Client: My target is a Ruminococcus relaxase/mobilisation nuclease domain-containing protein, possibly just one domain of it: MEILKVIHHTQGGEKYRYTAPRYALDERKVMWQCFGVQLFDPIAIYQQMRIVSDFWGNTGKNTIFHFVISFSKEKVKDAFTAMRFTKEIFDYLLRYHQIVISIHKEDQGGSLYHAHVIMSTTNYLDGDLFEDKDENFFIIAQRIANATRSSCLLEILYSVGKTMQDTDKNQDENMNKKEGFKRIFSPQWE

The starting design is a 64-residue minibinder: MRHPYVEILLKDIEKLPEYEQEAYRNMIEAAEKAPDMEKKLRAIMYLVLGVKVDDDGNVSRFIF

Predicted complex (target, then binder):
Amino acid sequence: MEILKVIHHTQGGEKYRYTAPRYALDERKVMWQCFGVQLFDPIAIYQQMRIVSDFWGNTGKNTIFHFVISFSKEKVKDAFTAMRFTKEIFDYLLRYHQIVISIHKEDQGGSLYHAHVIMSTTNYLDGDLFEDKDENFFIIAQRIANATRSSCLLEILYSVGKTMQDTDKNQDENMNKKEGFKRIFSPQWE
Amino acid sequence: MRHPYVEILLKDIEKLPEYEQEAYRNMIEAAEKAPDMEKKLRAIMYLVLGVKVDDDGNVSRFIF
């Protein structure tokens, strides 16, 4: 089973948006590629995405999305395969959005390779927004299922500062039920 | 006669993948129709070339 996580950086303000590309491109990365942005410094990635948002009049709106694809060990056995799948899944967006793909290698039980995708919300061709709508995330999850020929679990995560920290044992389970809504997508027949 | 930044940009984007060239051509055309044309062209100069052009025309090569 493949897992898509949608990470909303709704807290912490602009500082977290400057640092999200740094975490995606940290020492865990084993392969990476940038589309429509130049990697001079990971902090400069968000700055470039902001410039496009401001250019098209989207100032003050959400500037980035952060997706994480956890690939199953059965379907993805090397970083090249992870990158190829991720490019196929996001191909319909790569032509229109500034995107950074970073493949991490980290054994997490059923998964060894993870794709971190930082994507601008503004289409730099025409200024249209990739809207924060569940239907837009359903499309990505379905494309994961189709590309890998495996079921994909979509998880939508809210709030970065008070989520799955190592303190959940003592905080009681009231935090773990807030925004853990999940949906399974199966490969389409053809 | 087009703005000199446009000629610089159109030449420099030729080394980029075709989908990026299409996006920057659209942004350049949008900038040329905008009342703040030079400000928008400077934004594209920063995105494509990594240079900042101030109001006096001075060029600095800094993104970082």
């Amino acid at each position: 089973m493949e897992i898509l996580k949608v990470i909303h950086h709704t807290q912490g303000g602009e500082k977290y948006r400057y640092t999200a590309p740094r975490y995606a491109l940290d020492e865990r990365k084993v392969m990476w590629q940038c589309f429509g942005v130049q990697l001079f410094d990971p902090i400069a990635i968000y700055q470039q995405m902001r410039i496009v948002s401001d250019f098209w009049g989207n100032t003050g709106k959400n500037t980035i999305f952060h997706f994480v694809i956890s690939f199953s060990k059965e379907k993805v056995k090397d970083a090249f395969t992870a990158m190829r799948f991720t490019k196929e899944i996001f191909d319909y967006l790569l032509r229109y959005h500034q995107i950074v793909i970073s493949i991490h290698k980290e054994d997490q039980g059923g998964s060894l390779y993870h794709a971190h995708v930082i994507m601008s919300t503004t289409n730099y061709l025409d200024g249209d927004l990739f809207e924060d709508k569940d239907e837009n995330f359903f499309i990505i999850a379905q494309r994961i299922a189709n590309a890998t020929r495996s079921s994909c679990l979509l998880e939508i995560l809210y709030s970065v500062g008070k989520t799955m920290q190592d303190t959940d044992k003592n905080q009681d389970e009231n935090m773990n039920k807030k925004e853990g809504f999940k949906r399974i997508f199966s490969p389409q027949w053809e | 006669m087009r703005h000199p930044y446009v000629e610089i940009l159109l030449k420099d984007i030729e080394k980029l993948p075709e989908y990026e060239q299409e996006a920057y051509r659209n942004m350049i055309e949008a900038a040329e129709k905008a009342p703040d044309m030079e400000k928008k062209l400077r934004a594209i100069m920063y995105l494509v070339l990594g240079v900042k052009v101030d109001d006096d025309g001075n060029v600095s090569r800094f993104i970082f």

Where does it sit?

Consultant: Its second and third helices lie against a helical stretch of the target bearing Q47, Q48, I51, V52, F55 and W56, and against loops carrying G36, Q38, R95, Y124 and L125. All structures and outcomes here are computed, with no experimental check.

Client: Is the binder variant E22K/Y46T/V48S an improvement?

Consultant: Yes, a predicted improvement, so it becomes the baseline, the best design so far. In helix 2, K22 touches target L125 as the glutamate did. In helix 3, T46 keeps the tyrosine's contact with target I51 but loses its hydrogen bond to Q47, while S48 only grazes Q38. These contacts don't explain the gain.

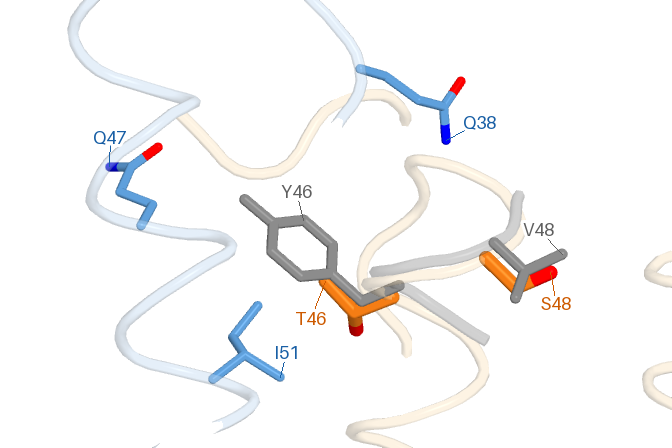
Y46T and V48S near target Q38, Q47 and I51, with old side chains gray, new ones orange and target residues blue. These views use one predicted model apiece and draw its polar contacts as dashes; the discussion ignores those that don't recur across predictions.

Client: Does I44V/S48V favour or disfavour binding?

Consultant: It favours predicted binding, and both substitutions are kept. V44 still meets target F55, the restored V48 only brushes Q38, and binder L47 regains a contact with target I51 that the previous variant lost. Helix 3 may sit better, though neither substitution alone can take credit.

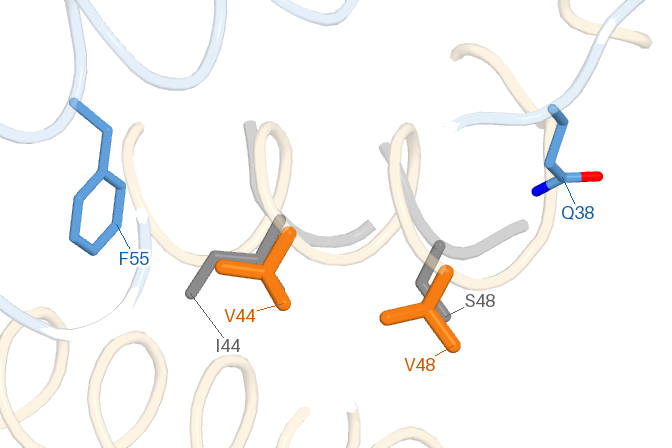
I44V and S48V beside target F55 and Q38.

Client: In which direction does K22E push binding?

Consultant: Downward, in the model, so K22 stays. Either side chain reaches target L125, while binder F64 loses target A44. The charge reversal may matter, but the contacts don't show how.

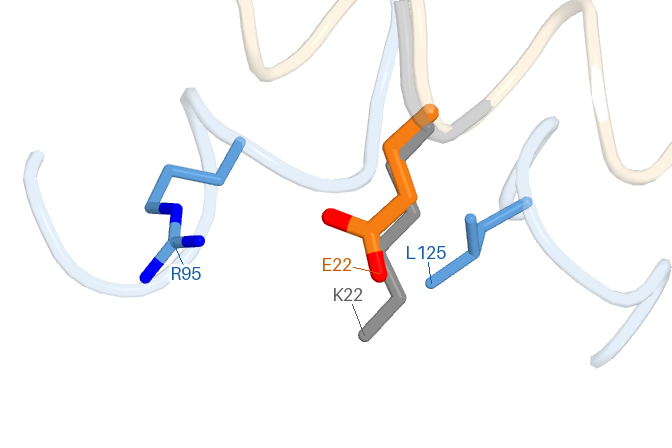
K22E with target R95 and L125.

Client: Would the binder bind better or worse after M27L?

Consultant: Worse, the prediction says. Leucine in this helix 2 position still touches target F55 and W56, but binder A23 loses target L125. Flexible, unbranched methionine may fit the aromatic rings more comfortably.

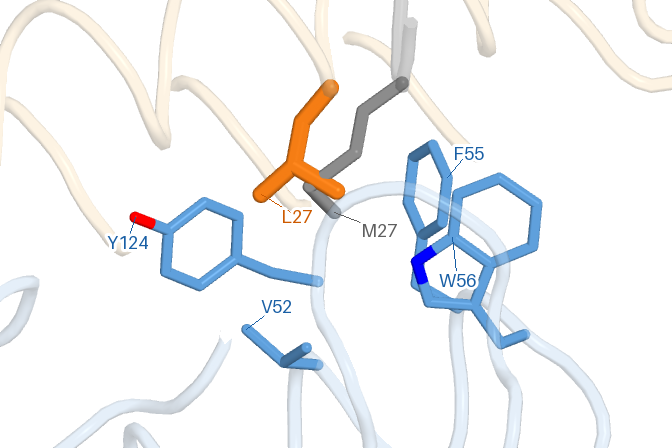
M27L among target V52, F55, W56 and Y124.

Client: Does E20T/A23V/L47Q improve on the baseline?

Consultant: No, it's a large predicted step backward. In helix 2, T20 loses the hydrogen bond to target G36's backbone, and V23 trades L125 for G36. In helix 3, Q47 hydrogen-bonds to target Q48's backbone but loses leucine's contact with V52. A polar amide probably suits that hydrophobic surface poorly, though any of the three could be responsible.

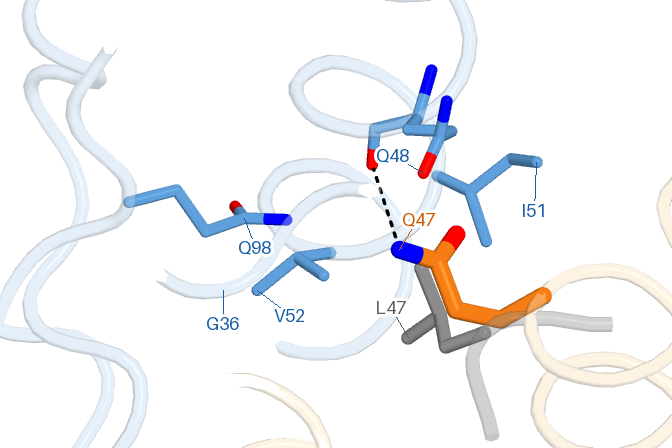
L47Q near target Q48, I51 and V52.

Client: What does K22I/A30Q/A31V do to binding?

Consultant: It strongly disfavours it, by prediction, leaving no reliable placement to read contacts from. In the baseline, binder K22 meets target L125, A30 meets F55 and W56, and A31 meets F55. Branched valine might crowd that ring, but this is conjecture.

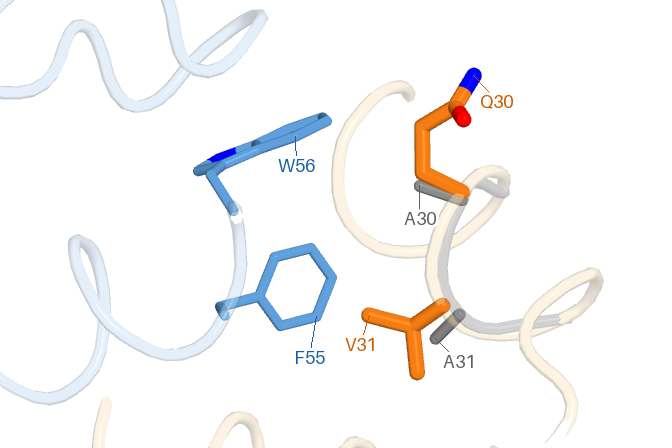
A30Q and A31V by target F55 and W56, with the variant overlaid on the baseline's pose.

Client: Which way does L47R move things?

Consultant: Sharply downward in the prediction, with no dependable binding arrangement. Binder L47 nestles against target Q48, I51 and V52. Arginine would bring a bulky, charged group into this largely nonpolar spot, so I infer that it needs a hydrophobic residue, consistent with the glutamine variant.

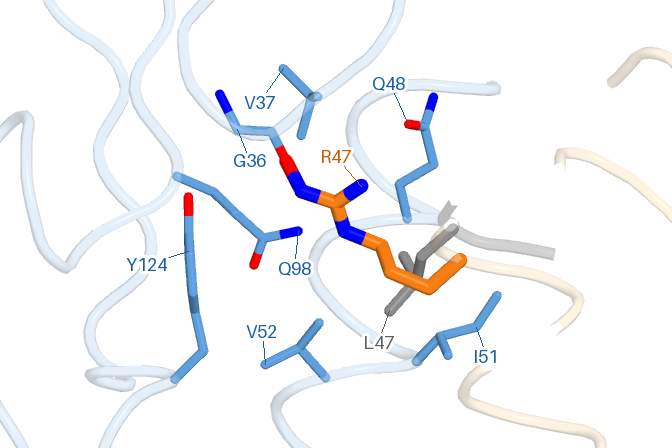
L47R with target Q48, I51, V52 and their neighbours.

Client: Better or worse after E20D/K22A?

Consultant: Much worse, as modelled. The shorter D20 keeps the hydrogen bond to target G36's backbone but no longer packs against that residue, and A22 hardly reaches L125. Binder M27 also loses target W56, and V44 loses F55. Shortening both side chains may shift the whole binder.

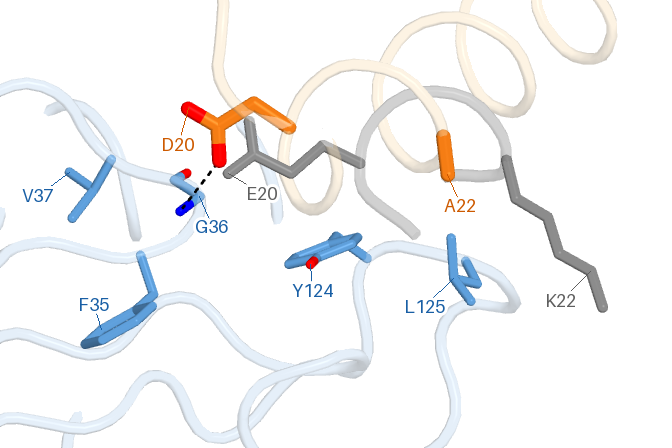
E20D and K22A near target G36, Y124 and L125.

Client: Is Y19H/Y24F/I63P an advance?

Consultant: No, it's predicted to be on par, so the baseline stands. In helix 2, H19 retains tyrosine's contact with target R95, and position 24 skims the target with either ring. Loop position 63 makes no lasting contact before or after. Binder E20 gains a hydrogen bond to target Q38 while L47 loses one, so changes may cancel.

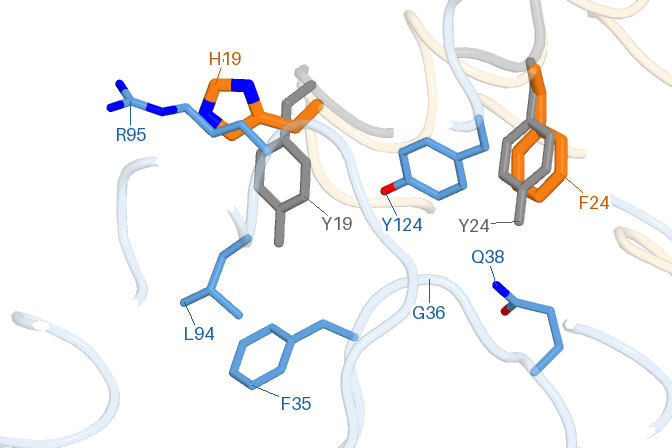
Y19H and Y24F near target G36, Q38 and R95.

Client: Does A30D/F62V/F64T help or hinder binding?

Consultant: It hinders predicted binding greatly. D30 still touches target F55 and W56, but a carboxylate is generally a poor partner for aromatic faces. In the binder's tail, position 62 only grazes target Q47 either way, and T64 loses phenylalanine's contact with A44. Either the charge or the lost rings could be the cost.

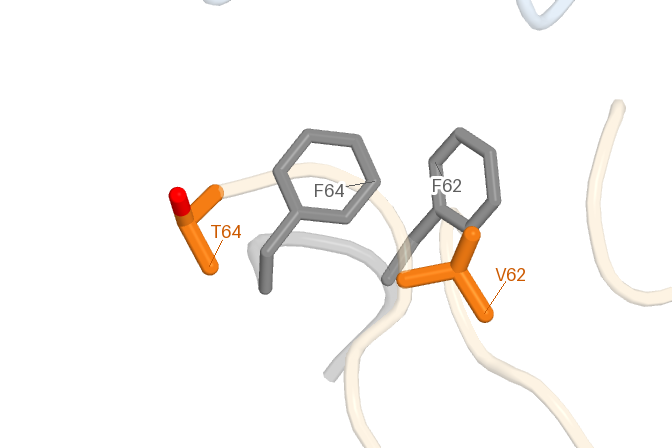
F62V and F64T, with the old binder overlaid on the new pose and no target residue close enough to draw.

Client: Where does A31R/F64Y take binding?

Consultant: Far downward, computationally, and the complex is too uncertain to interpret. In the baseline, binder A31 rests on target F55 and F64 on A44. Arginine may be too large there, or tyrosine's hydroxyl unwelcome.

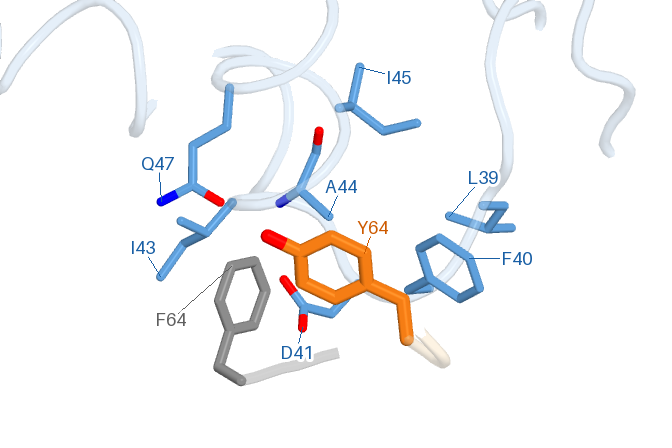
F64Y near target F40, D41 and A44, with the variant overlaid on the baseline's pose.

Client: Would A30K bind better or worse?

Consultant: Better, by prediction, making it the new baseline. Like alanine, K30 touches target F55 and W56, but its long chain and positive charge could suit those rings better. Target Q38 also gains packing from binder L16 and hydrogen bonds from E20 and Y24, while losing its bond to L47's backbone.

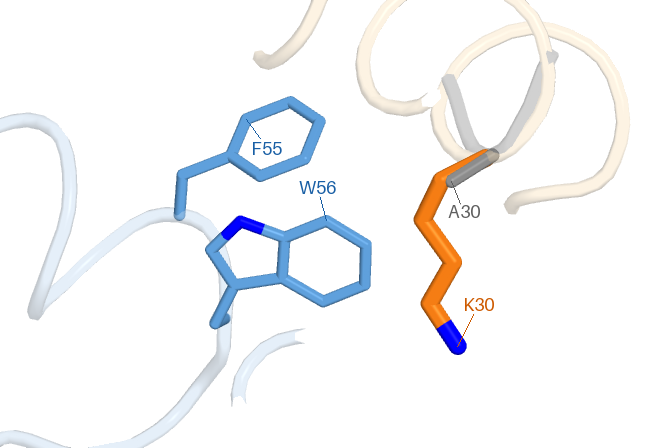
A30K against target F55 and W56.

Client: Is L16M/K22M/V44I an improvement on that?

Consultant: No, a major predicted setback. M16, in a binder loop, loses target Q38, and the E20 and Y24 hydrogen bonds to Q38 disappear too. M22 and I44 keep their respective target partners, L125 and F55. The loss around Q38 may matter, as may removing lysine's charge.

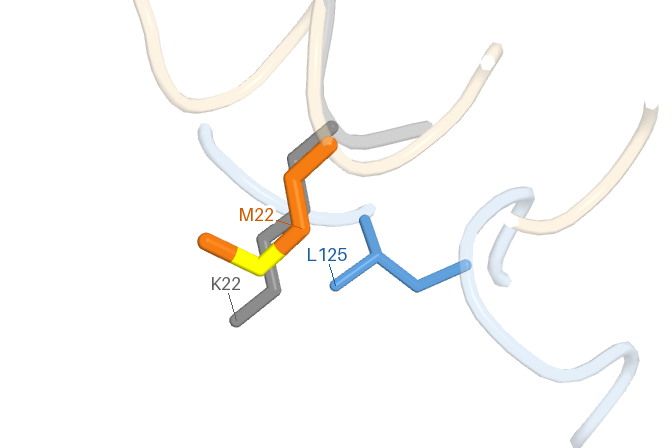
K22M beside target L125.

Client: Is K40Y/F62Y/F64Y favourable or unfavourable?

Consultant: Unfavourable for modelled binding. In helix 3, Y40 still touches target F55 but loses lysine's hydrogen bond to its backbone. In the tail, Y62 gives up packing against target L39 and Q47, and Y64 keeps D41 but loses A44. Each tyrosine sacrifices something, so the cause stays unresolved.

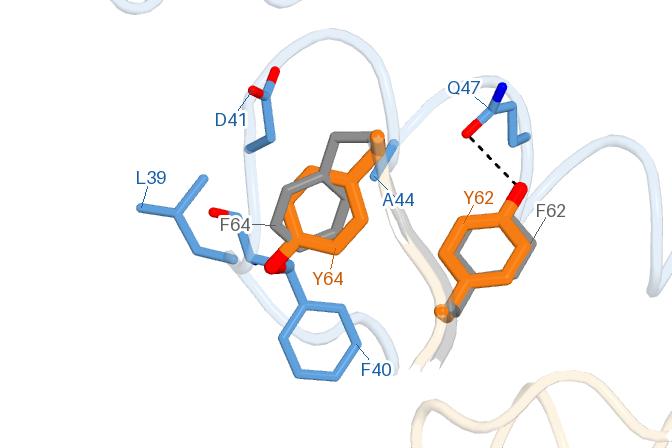
F62Y and F64Y near target L39, D41, A44 and Q47.

Client: In which direction does E20K push binding?

Consultant: Steeply downward, according to the prediction. Binder E20 hydrogen-bonds to target Q38 and the G36 backbone, whereas K20 only skims G36 and Y124. Binder L16 and Y24 lose Q38 as well. Lysine cannot accept hydrogen bonds as a carboxylate does, which probably unsettles this region.

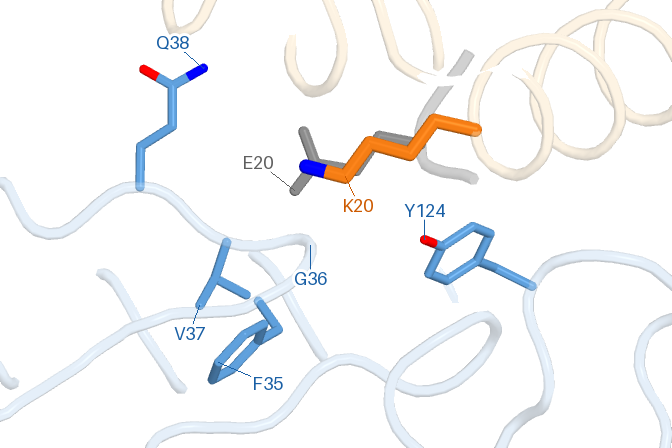
E20K near target G36, Q38 and Y124.

Client: Which design is best overall?

Consultant: The one carrying E22K/A30K/I44V/Y46T, predicted to bind far better than the start, with a confidently modelled interface: MRHPYVEILLKDIEKLPEYEQKAYRNMIEKAEKAPDMEKKLRAVMTLVLGVKVDDDGNVSRFIF

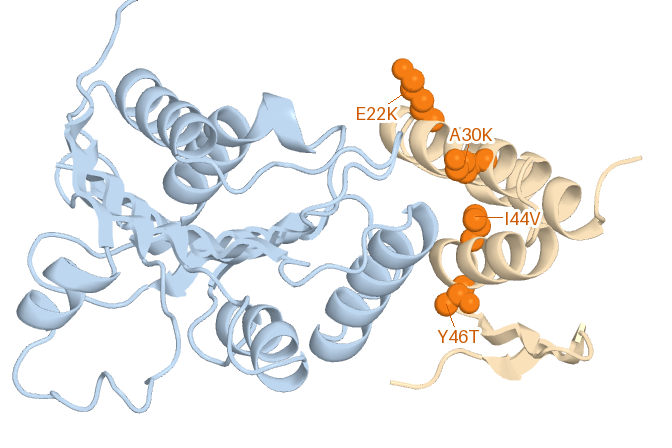
The final complex, with the target pale blue, the binder pale orange and side chains differing from the start as orange spheres.

Client: So what does this target want from a binder?

Consultant: The predictions favour hydrophobic L47 against target I51 and V52, flexible M27 and long, positive K30 against F55 and W56, glutamate at 20 for G36 and Q38, and lysine at 22 beside L125. Single substitutions support each of those choices.

With less certainty, because they changed only in groups, the predictions favour small A23 by target Y124 and L125, A31 and V44 by F55, K40 bonding to F55's backbone, T46 on I51, L16 on Q38, and phenylalanines at 62 and 64.

They argue against arginine at binder position 47, lysine at 20, glutamate at 22 and leucine at 27, and more tentatively against shortening E20, enlarging A31 or putting an acid at 30.